# Editing an antibody Fv against an Amycolatopsis oxidoreductase

Our target, a nitroreductase family deazaflavin-dependent oxidoreductase from Amycolatopsis: MIFLTTTGARTGKKHRVTLGALDIDGRLVVVASAMGSPKHPAWYHNLRHNPLVTVETEAETFEAEAVLPPDRDELFAAVVEREPGFADYQARTTRVLPVVELRRLDG

Our starting Fv, with heavy (H:) and light (L:) chains each numbered sequentially: VH: QVQLQESGPGLVAPSQSLSITCTVSGFSLTSYDVNWVRQPPGKGLEWLGMIRTRGRTSYNSALKSRLSISKDNSKSQVFLKMNSLHTDDTARYYCARADDPFMVYWGQGTTLTVSS VL: DIVLTQSPASLSASVGETVTITCRASGNVDENFAWYQQKQGKSPQLLVYSVNFLLDGVPSRFSGSGSGTQYSLKINSLQPEDFGSYYCQHHYRYTRTFGGGTKLEIK

The two are predicted to dock like this:
Amino acid sequence: MIFLTTTGARTGKKHRVTLGALDIDGRLVVVASAMGSPKHPAWYHNLRHNPLVTVETEAETFEAEAVLPPDRDELFAAVVEREPGFADYQARTTRVLPVVELRRLDG
Amino acid sequence: QVQLQESGPGLVAPSQSLSITCTVSGFSLTSYDVNWVRQPPGKGLEWLGMIRTRGRTSYNSALKSRLSISKDNSKSQVFLKMNSLHTDDTARYYCARADDPFMVYWGQGTTLTVSS
Amino acid sequence: DIVLTQSPASLSASVGETVTITCRASGNVDENFAWYQQKQGKSPQLLVYSVNFLLDGVPSRFSGSGSGTQYSLKINSLQPEDFGSYYCQHHYRYTRTFGGGTKLEIK
Repeated sequence: MIFLTTTGARTGKKHRVTLGALDIDGRLVVVASAMGSPKHPAWYHNLRHNPLVTVETEAETFEAEAVLPPDRDELFAAVVEREPGFADYQARTTRVLPVVELRRLDG
Repeated sequence: QVQLQESGPGLVAPSQSLSITCTVSGFSLTSYDVNWVRQPPGKGLEWLGMIRTRGRTSYNSALKSRLSISKDNSKSQVFLKMNSLHTDDTARYYCARADDPFMVYWGQGTTLTVSS
Repeated sequence: DIVLTQSPASLSASVGETVTITCRASGNVDENFAWYQQKQGKSPQLLVYSVNFLLDGVPSRFSGSGSGTQYSLKINSLQPEDFGSYYCQHHYRYTRTFGGGTKLEIK
């Protein structure tokens, strides 16, 4: 799990959210599943507006760019292989669950 | 298909130690965190702690000195240990799987009575 | 740890009434907030997650709202099956805390 800080799309205020995260071949990945809800979670909308985020793991805190990778489908398949429950979340909704890669910015 | 089942001693004397086992099925302990929650008779829910997929633990700060959570991934078991029991530790003890970070699947709980 | 102050502790209402349960956090918990329902003699069940998302199968008469430190659960048109106890919960960072609970009794 990680703690993600995003900037509110309307307010400009910082929001912190506790999320499950996966390391897929060195890529830090979060899925905007909201457990299969028909709506995207607020943190996804925030990072679409401002992709600069702060990531806190057990080991460190760093700045990152939130990216929607072009290989989303392959990445989601890898997520499902690790955590099959994501296939169930996808089946509950018609929205394509966004897969977000958090790319470290070296300062 | 996801199931959690708690088992424990039922009755324990004060000052002794508690050991409760949560046996899980339908998922891997390497993929989901497990939480422990207790409920004294007629009272509310109290979170005790959790063990994460890679084995790190977090505890309720008020109880941390008396709690230990561990697991055996190969046996699909999570263990709660509590030392220096008081009569106030009388409660129903639950384990629950977290679907990051929400406790979606719960066991039925097991009752512990701490009495002389 | 963040403390959740839940009110009222007990509530008696008739079928068809609208009720509101409130929860105040001692620190900002943002989206890291959930409501659980517990019917007599049963295990708790997740009801609302991420402030205002309903778990699949939860009737639309339930709604969650709030931000920062102030949160509410509203039940419109109360039904007999809504009898039981309700708990707010935060999951900010590595700890969790439940509110003291609200016992909802149907007249």

Every structure and effect described here came from a prediction, and none was measured.

## Trial 1: L:N32Y

The binder bearing L:N32Y was predicted to engage the target far less tightly than the starting design, our first reference. L:N32 had rested against target V17 and hydrogen-bonded to the backbone of R16 and T18 (unprefixed residues are the target's throughout). The variant could not be placed reliably, perhaps because tyrosine was too bulky so close to a strand.

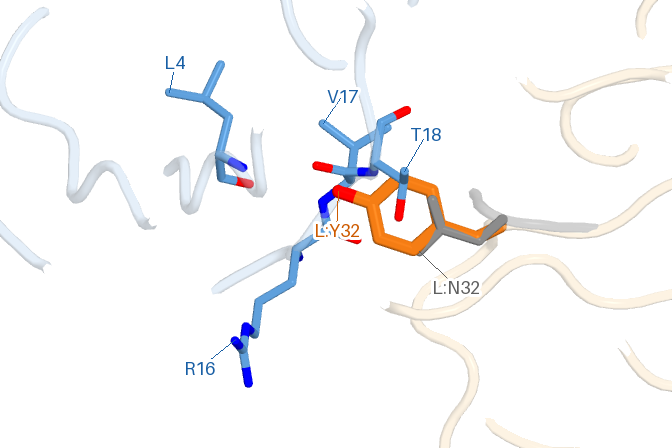
L:N32Y overlaid on the earlier pose near R16, V17 and T18, with the old side chain gray, the new one orange and target residues blue. Dashes in these pictures mark polar contacts in a single prediction; the description keeps to bonds found in a majority of the models.

## Trial 2: L:Y92D + L:Y94F

Predicted binding with L:Y92D + L:Y94F worsened sharply. In CDR-L3, L:Y92 had lain against R16 and hydrogen-bonded to it, while L:Y94 touched F3 and E58. We lost a ring at one position and a hydroxyl at the other, and with no trustworthy pose, we could blame neither alone.

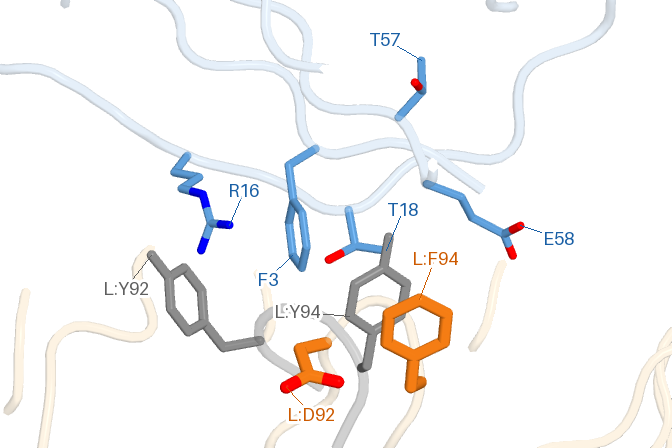
L:Y92D + L:Y94F beside target F3, R16 and E58.

## Trial 3: L:R93S + L:Y94Q

As for L:R93S + L:Y94Q, the binder ended up binding far worse in the model. L:R93 had sat uncomfortably near positive R16, but it also formed a salt bridge with E56 and, like L:Y94, touched F3. The new pose was uncertain; two smaller polar residues plausibly left that aromatic patch uncovered.

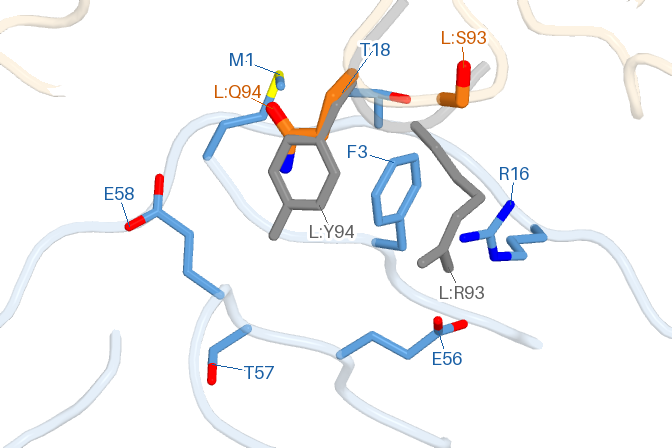
L:R93S + L:Y94Q near target F3, R16, E56 and E58.

## Trial 4: L:R96V

Per the model, L:R96V probably lowered affinity for the target. The arginine had only grazed M1, and valine made no lasting contact. Elsewhere, contacts appeared with E83 and A42, but the H:R56 salt bridge to E58, the H:R52 contact with M1 and the L:H91 backbone bond to T18 disappeared. We might infer that L:R96 supported the surrounding loops.

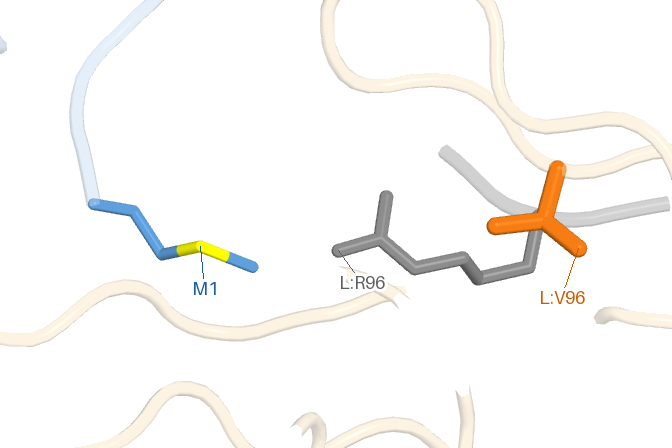
L:R96V with target M1.

## Trial 5: L:N32S + L:R93F

L:N32S + L:R93F, applied to this binder, yielded a far looser predicted complex. The pair shortened the side chain bonded to the R16 and T18 backbone and removed the salt bridge to E56. No dependable pose emerged, so we could not separate the two effects.

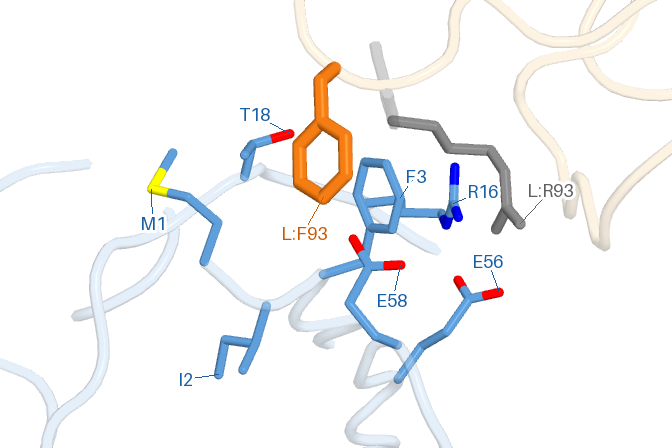
L:R93F among target F3, R16, T18 and E56.

## Trial 6: H:D100F

Engineered into the reference, H:D100F greatly loosened predicted binding. This CDR-H3 aspartate had sat against G20, and the variant found no convincing placement. Glycine leaves the target's backbone exposed, which may have suited a small polar neighbor better than a large ring.

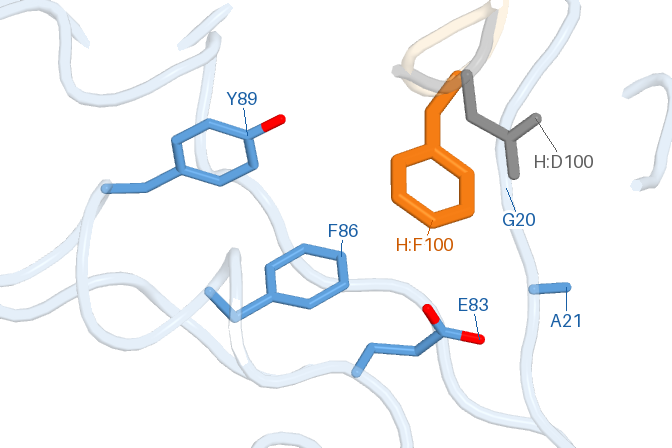
H:D100F near target G20, F86 and Y89.

## Trial 7: H:D99Y + L:D30H

The binder bearing H:D99Y + L:D30H was expected to hold the target far less tightly than the reference. H:D99 had hydrogen-bonded to Y89, and L:D30 to the backbone of R16. Both carboxylates became bulkier rings, and the unresolved pose left us unable to say which mattered.

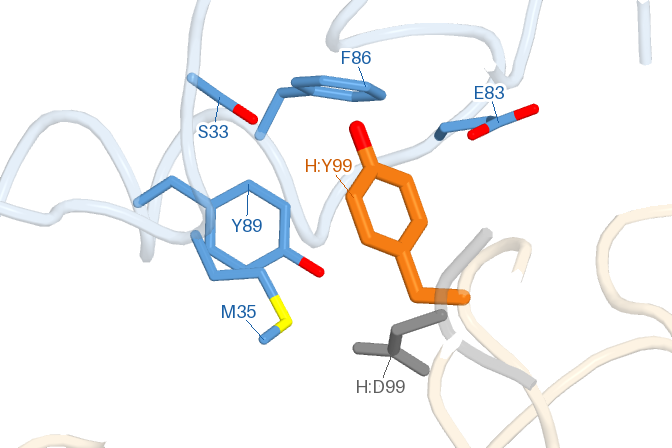
H:D99Y overlaid on the earlier pose near target M35, F86 and Y89.

## Trial 8: H:P101L + L:R93F

Predicted binding with H:P101L + L:R93F improved, and this became the reference. Proline had just brushed T18, whereas H:L101 settled against both T18 and M1. L:F93 gave up the salt bridge, escaped the like charge of R16, and spread across M1, I2, F3, E56 and T57.

The pose shifted, too. H:Y32 reached G85, D88 and Y89, while H:R52 lost M1 and E58, and H:D99 lost its bond to Y89. Covering the target's hydrophobic N-terminus probably helped. But remember that L:R93F had fared badly with a different partner, so the credit belonged to the pair.

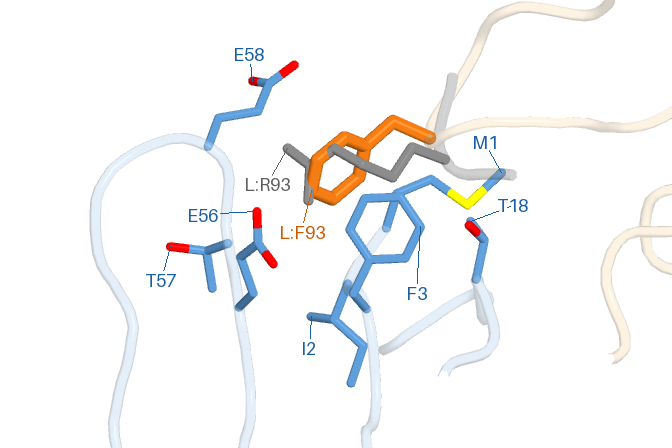
L:R93F with target M1, I2, F3, E56 and T57, the old binder overlaid on the new pose.

## Trial 9: H:R52K

As for H:R52K, the binder ended up with better predicted binding, and we carried the edit forward. By now this CDR-H2 arginine had no persistent contact with the target, and lysine made none either. The contacts did not explain the gain.

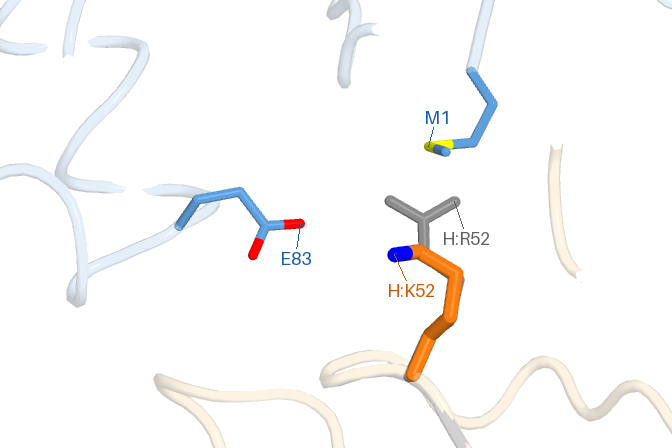
H:R52K with target M1 and E83.

## Trial 10: H:R56F + H:Y105L

Per the model, H:R56F + H:Y105L probably weakened affinity. Phenylalanine could not replace the salt bridge from H:R56 to E58, and H:Y32 also slipped off G85. Position H:105 stayed clear of the target with either residue. The lost charge pair was the likelier cause, though untested alone.

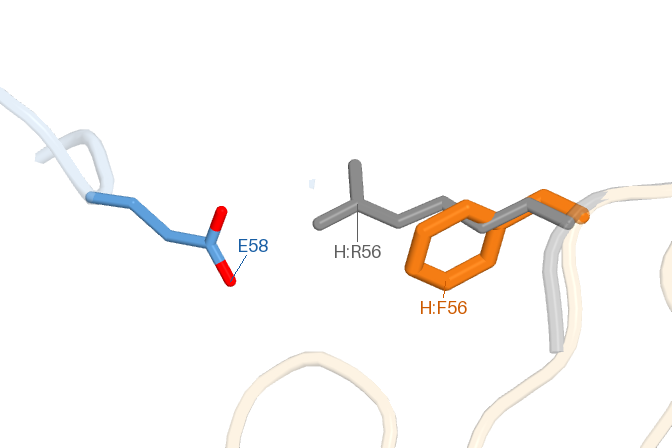
H:R56F with target E58.

## Trial 11: H:R97K + L:F93Y

H:R97K + L:F93Y, applied to the reference, yielded a much looser binder in the prediction. Lysine kept a positive charge near R92, relieving nothing. L:Y93 retained M1, I2 and F3 but lost T57 and E58. Notice also what happened at H:D100: it lost hydrogen bonds to S33 and the M35 backbone, along with its packing against Y89. Either edit might have disturbed that network.

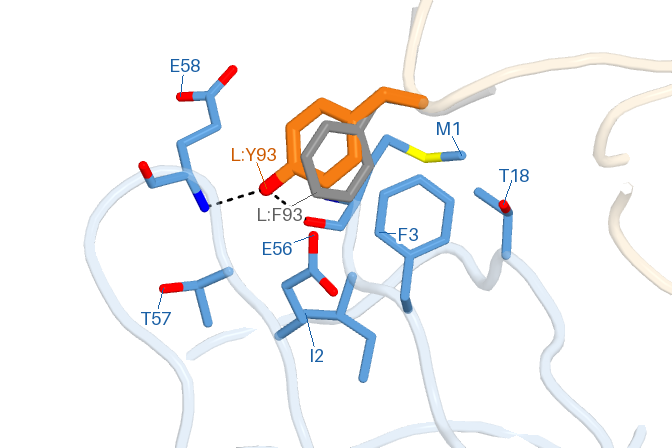
L:F93Y with target M1, I2, F3, T57 and E58.

## Trial 12: H:V104Y + L:F93L

Engineered into the reference, H:V104Y + L:F93L loosened modelled binding. H:Y104 touched M35 as valine had, and L:L46 joined it there. L:L93 kept the first three target residues and gained a backbone bond to T18, but fell short of T57 and E58. Phenylalanine may have filled this spot better, although the second edit clouded the comparison.

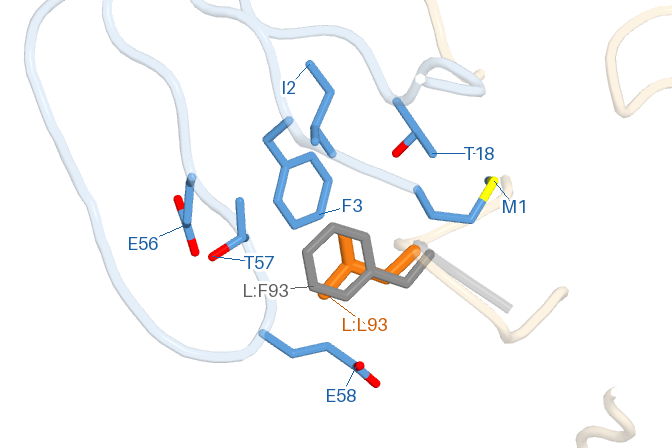
L:F93L with target M1, I2, F3, T18 and T57.

## Trial 13: L:D30G + L:N32S

The binder bearing L:D30G + L:N32S was predicted to engage the target far more tightly, and it became the reference. Locally, both CDR-L1 positions did less. Glycine scarcely reached R16, where aspartate had rested, and serine kept only the bond to the T18 backbone, giving up V17.

The gains came elsewhere: L:E31 bonded to the W43 backbone, L:Y92 bonded to E56, and H:L101 reached L19, although L:F93 lost E58. Smaller residues may have let the loop seat more closely. Since L:N32S had also been part of an earlier setback, its value seemed to depend on its surroundings.

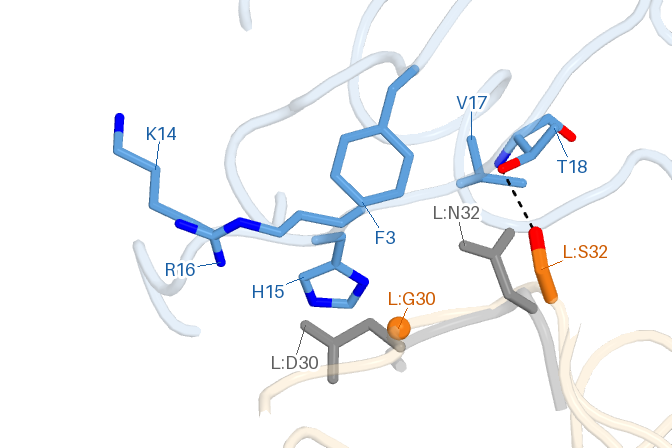
L:D30G + L:N32S beside target R16, V17 and T18.

## Trial 14: H:D100S + L:E31W

Predicted binding with H:D100S + L:E31W worsened greatly. H:D100 had bonded to S33, the A34 and M35 backbone, and Y89, while L:E31 had held R16, V17 and W43. The binder now adopted a different pose, with serine bonded to N50 and tryptophan lying among Y44, L47, R48 and A66 through L68. Those new contacts apparently could not replace two polar anchors.

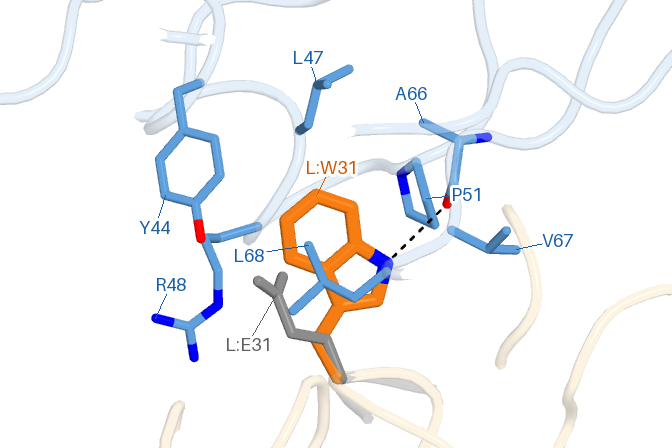
L:E31W with target Y44, L47, R48 and L68, the old binder overlaid on the new pose.

## Trial 15: L:Y92F

As for L:Y92F, the binder ended up binding far worse in the model. The ring stayed against F3, but without the hydroxyl, the hydrogen bond to E56 vanished. H:Y32 also lost packing against D88, and a new bond from L:Y94 to the M1 backbone did not compensate. This single edit suggested that the hydroxyl mattered greatly.

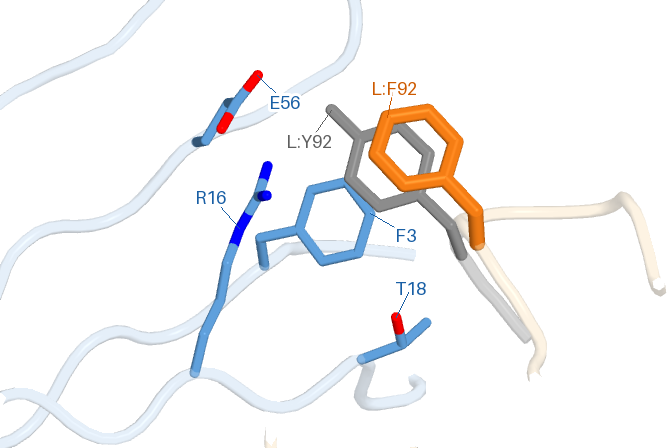
L:Y92F beside target F3 and E56.

## The design and its target

Our best design came from trial 13. It carried H:R52K + H:P101L + L:D30G + L:N32S + L:R93F and was predicted to bind far better than the start, in a confidently modelled pose.

Its sequence: VH: QVQLQESGPGLVAPSQSLSITCTVSGFSLTSYDVNWVRQPPGKGLEWLGMIKTRGRTSYNSALKSRLSISKDNSKSQVFLKMNSLHTDDTARYYCARADDLFMVYWGQGTTLTVSS VL: DIVLTQSPASLSASVGETVTITCRASGNVGESFAWYQQKQGKSPQLLVYSVNFLLDGVPSRFSGSGSGTQYSLKINSLQPEDFGSYYCQHHYFYTRTFGGGTKLEIK

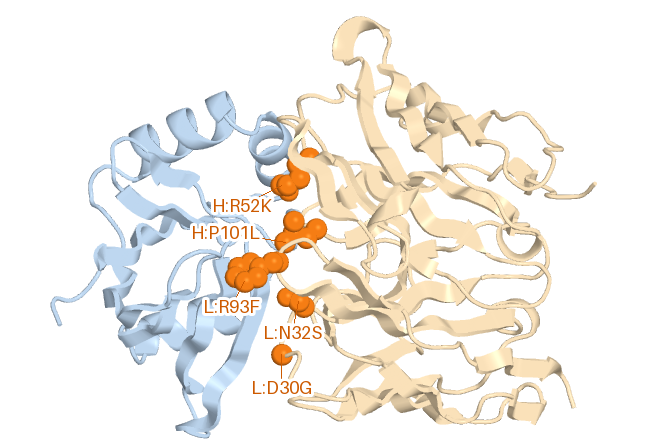
The final complex, with the target pale blue, the binder pale orange and side chains differing from the start as orange spheres.

So what did this target want? The predictions favored hydrophobic cover over its N-terminus, from phenylalanine at L:93 and leucine at H:101, with tyrosine at L:92 both touching F3 and bonding to E56. Along R16 to T18, they favored small residues at L:30 and L:32, flanking a glutamate at L:31 that reached the W43 backbone.

On the heavy chain, they favored aspartate at H:100 for the S33 to M35 loop, arginine at H:56 opposite E58, and lysine at H:52 for reasons unseen. H:Y32 and H:D99 met the helix around Y89, while H:F102, H:V104 and L:Y49 surrounded M35, though none of these was tested alone.

The predictions disfavored bulky rings at L:32 or H:100, losing the L:92 hydroxyl, and replacing the nearly contact-free L:R96 with valine. Because most edits came in pairs, the favored residues are best treated as a combination.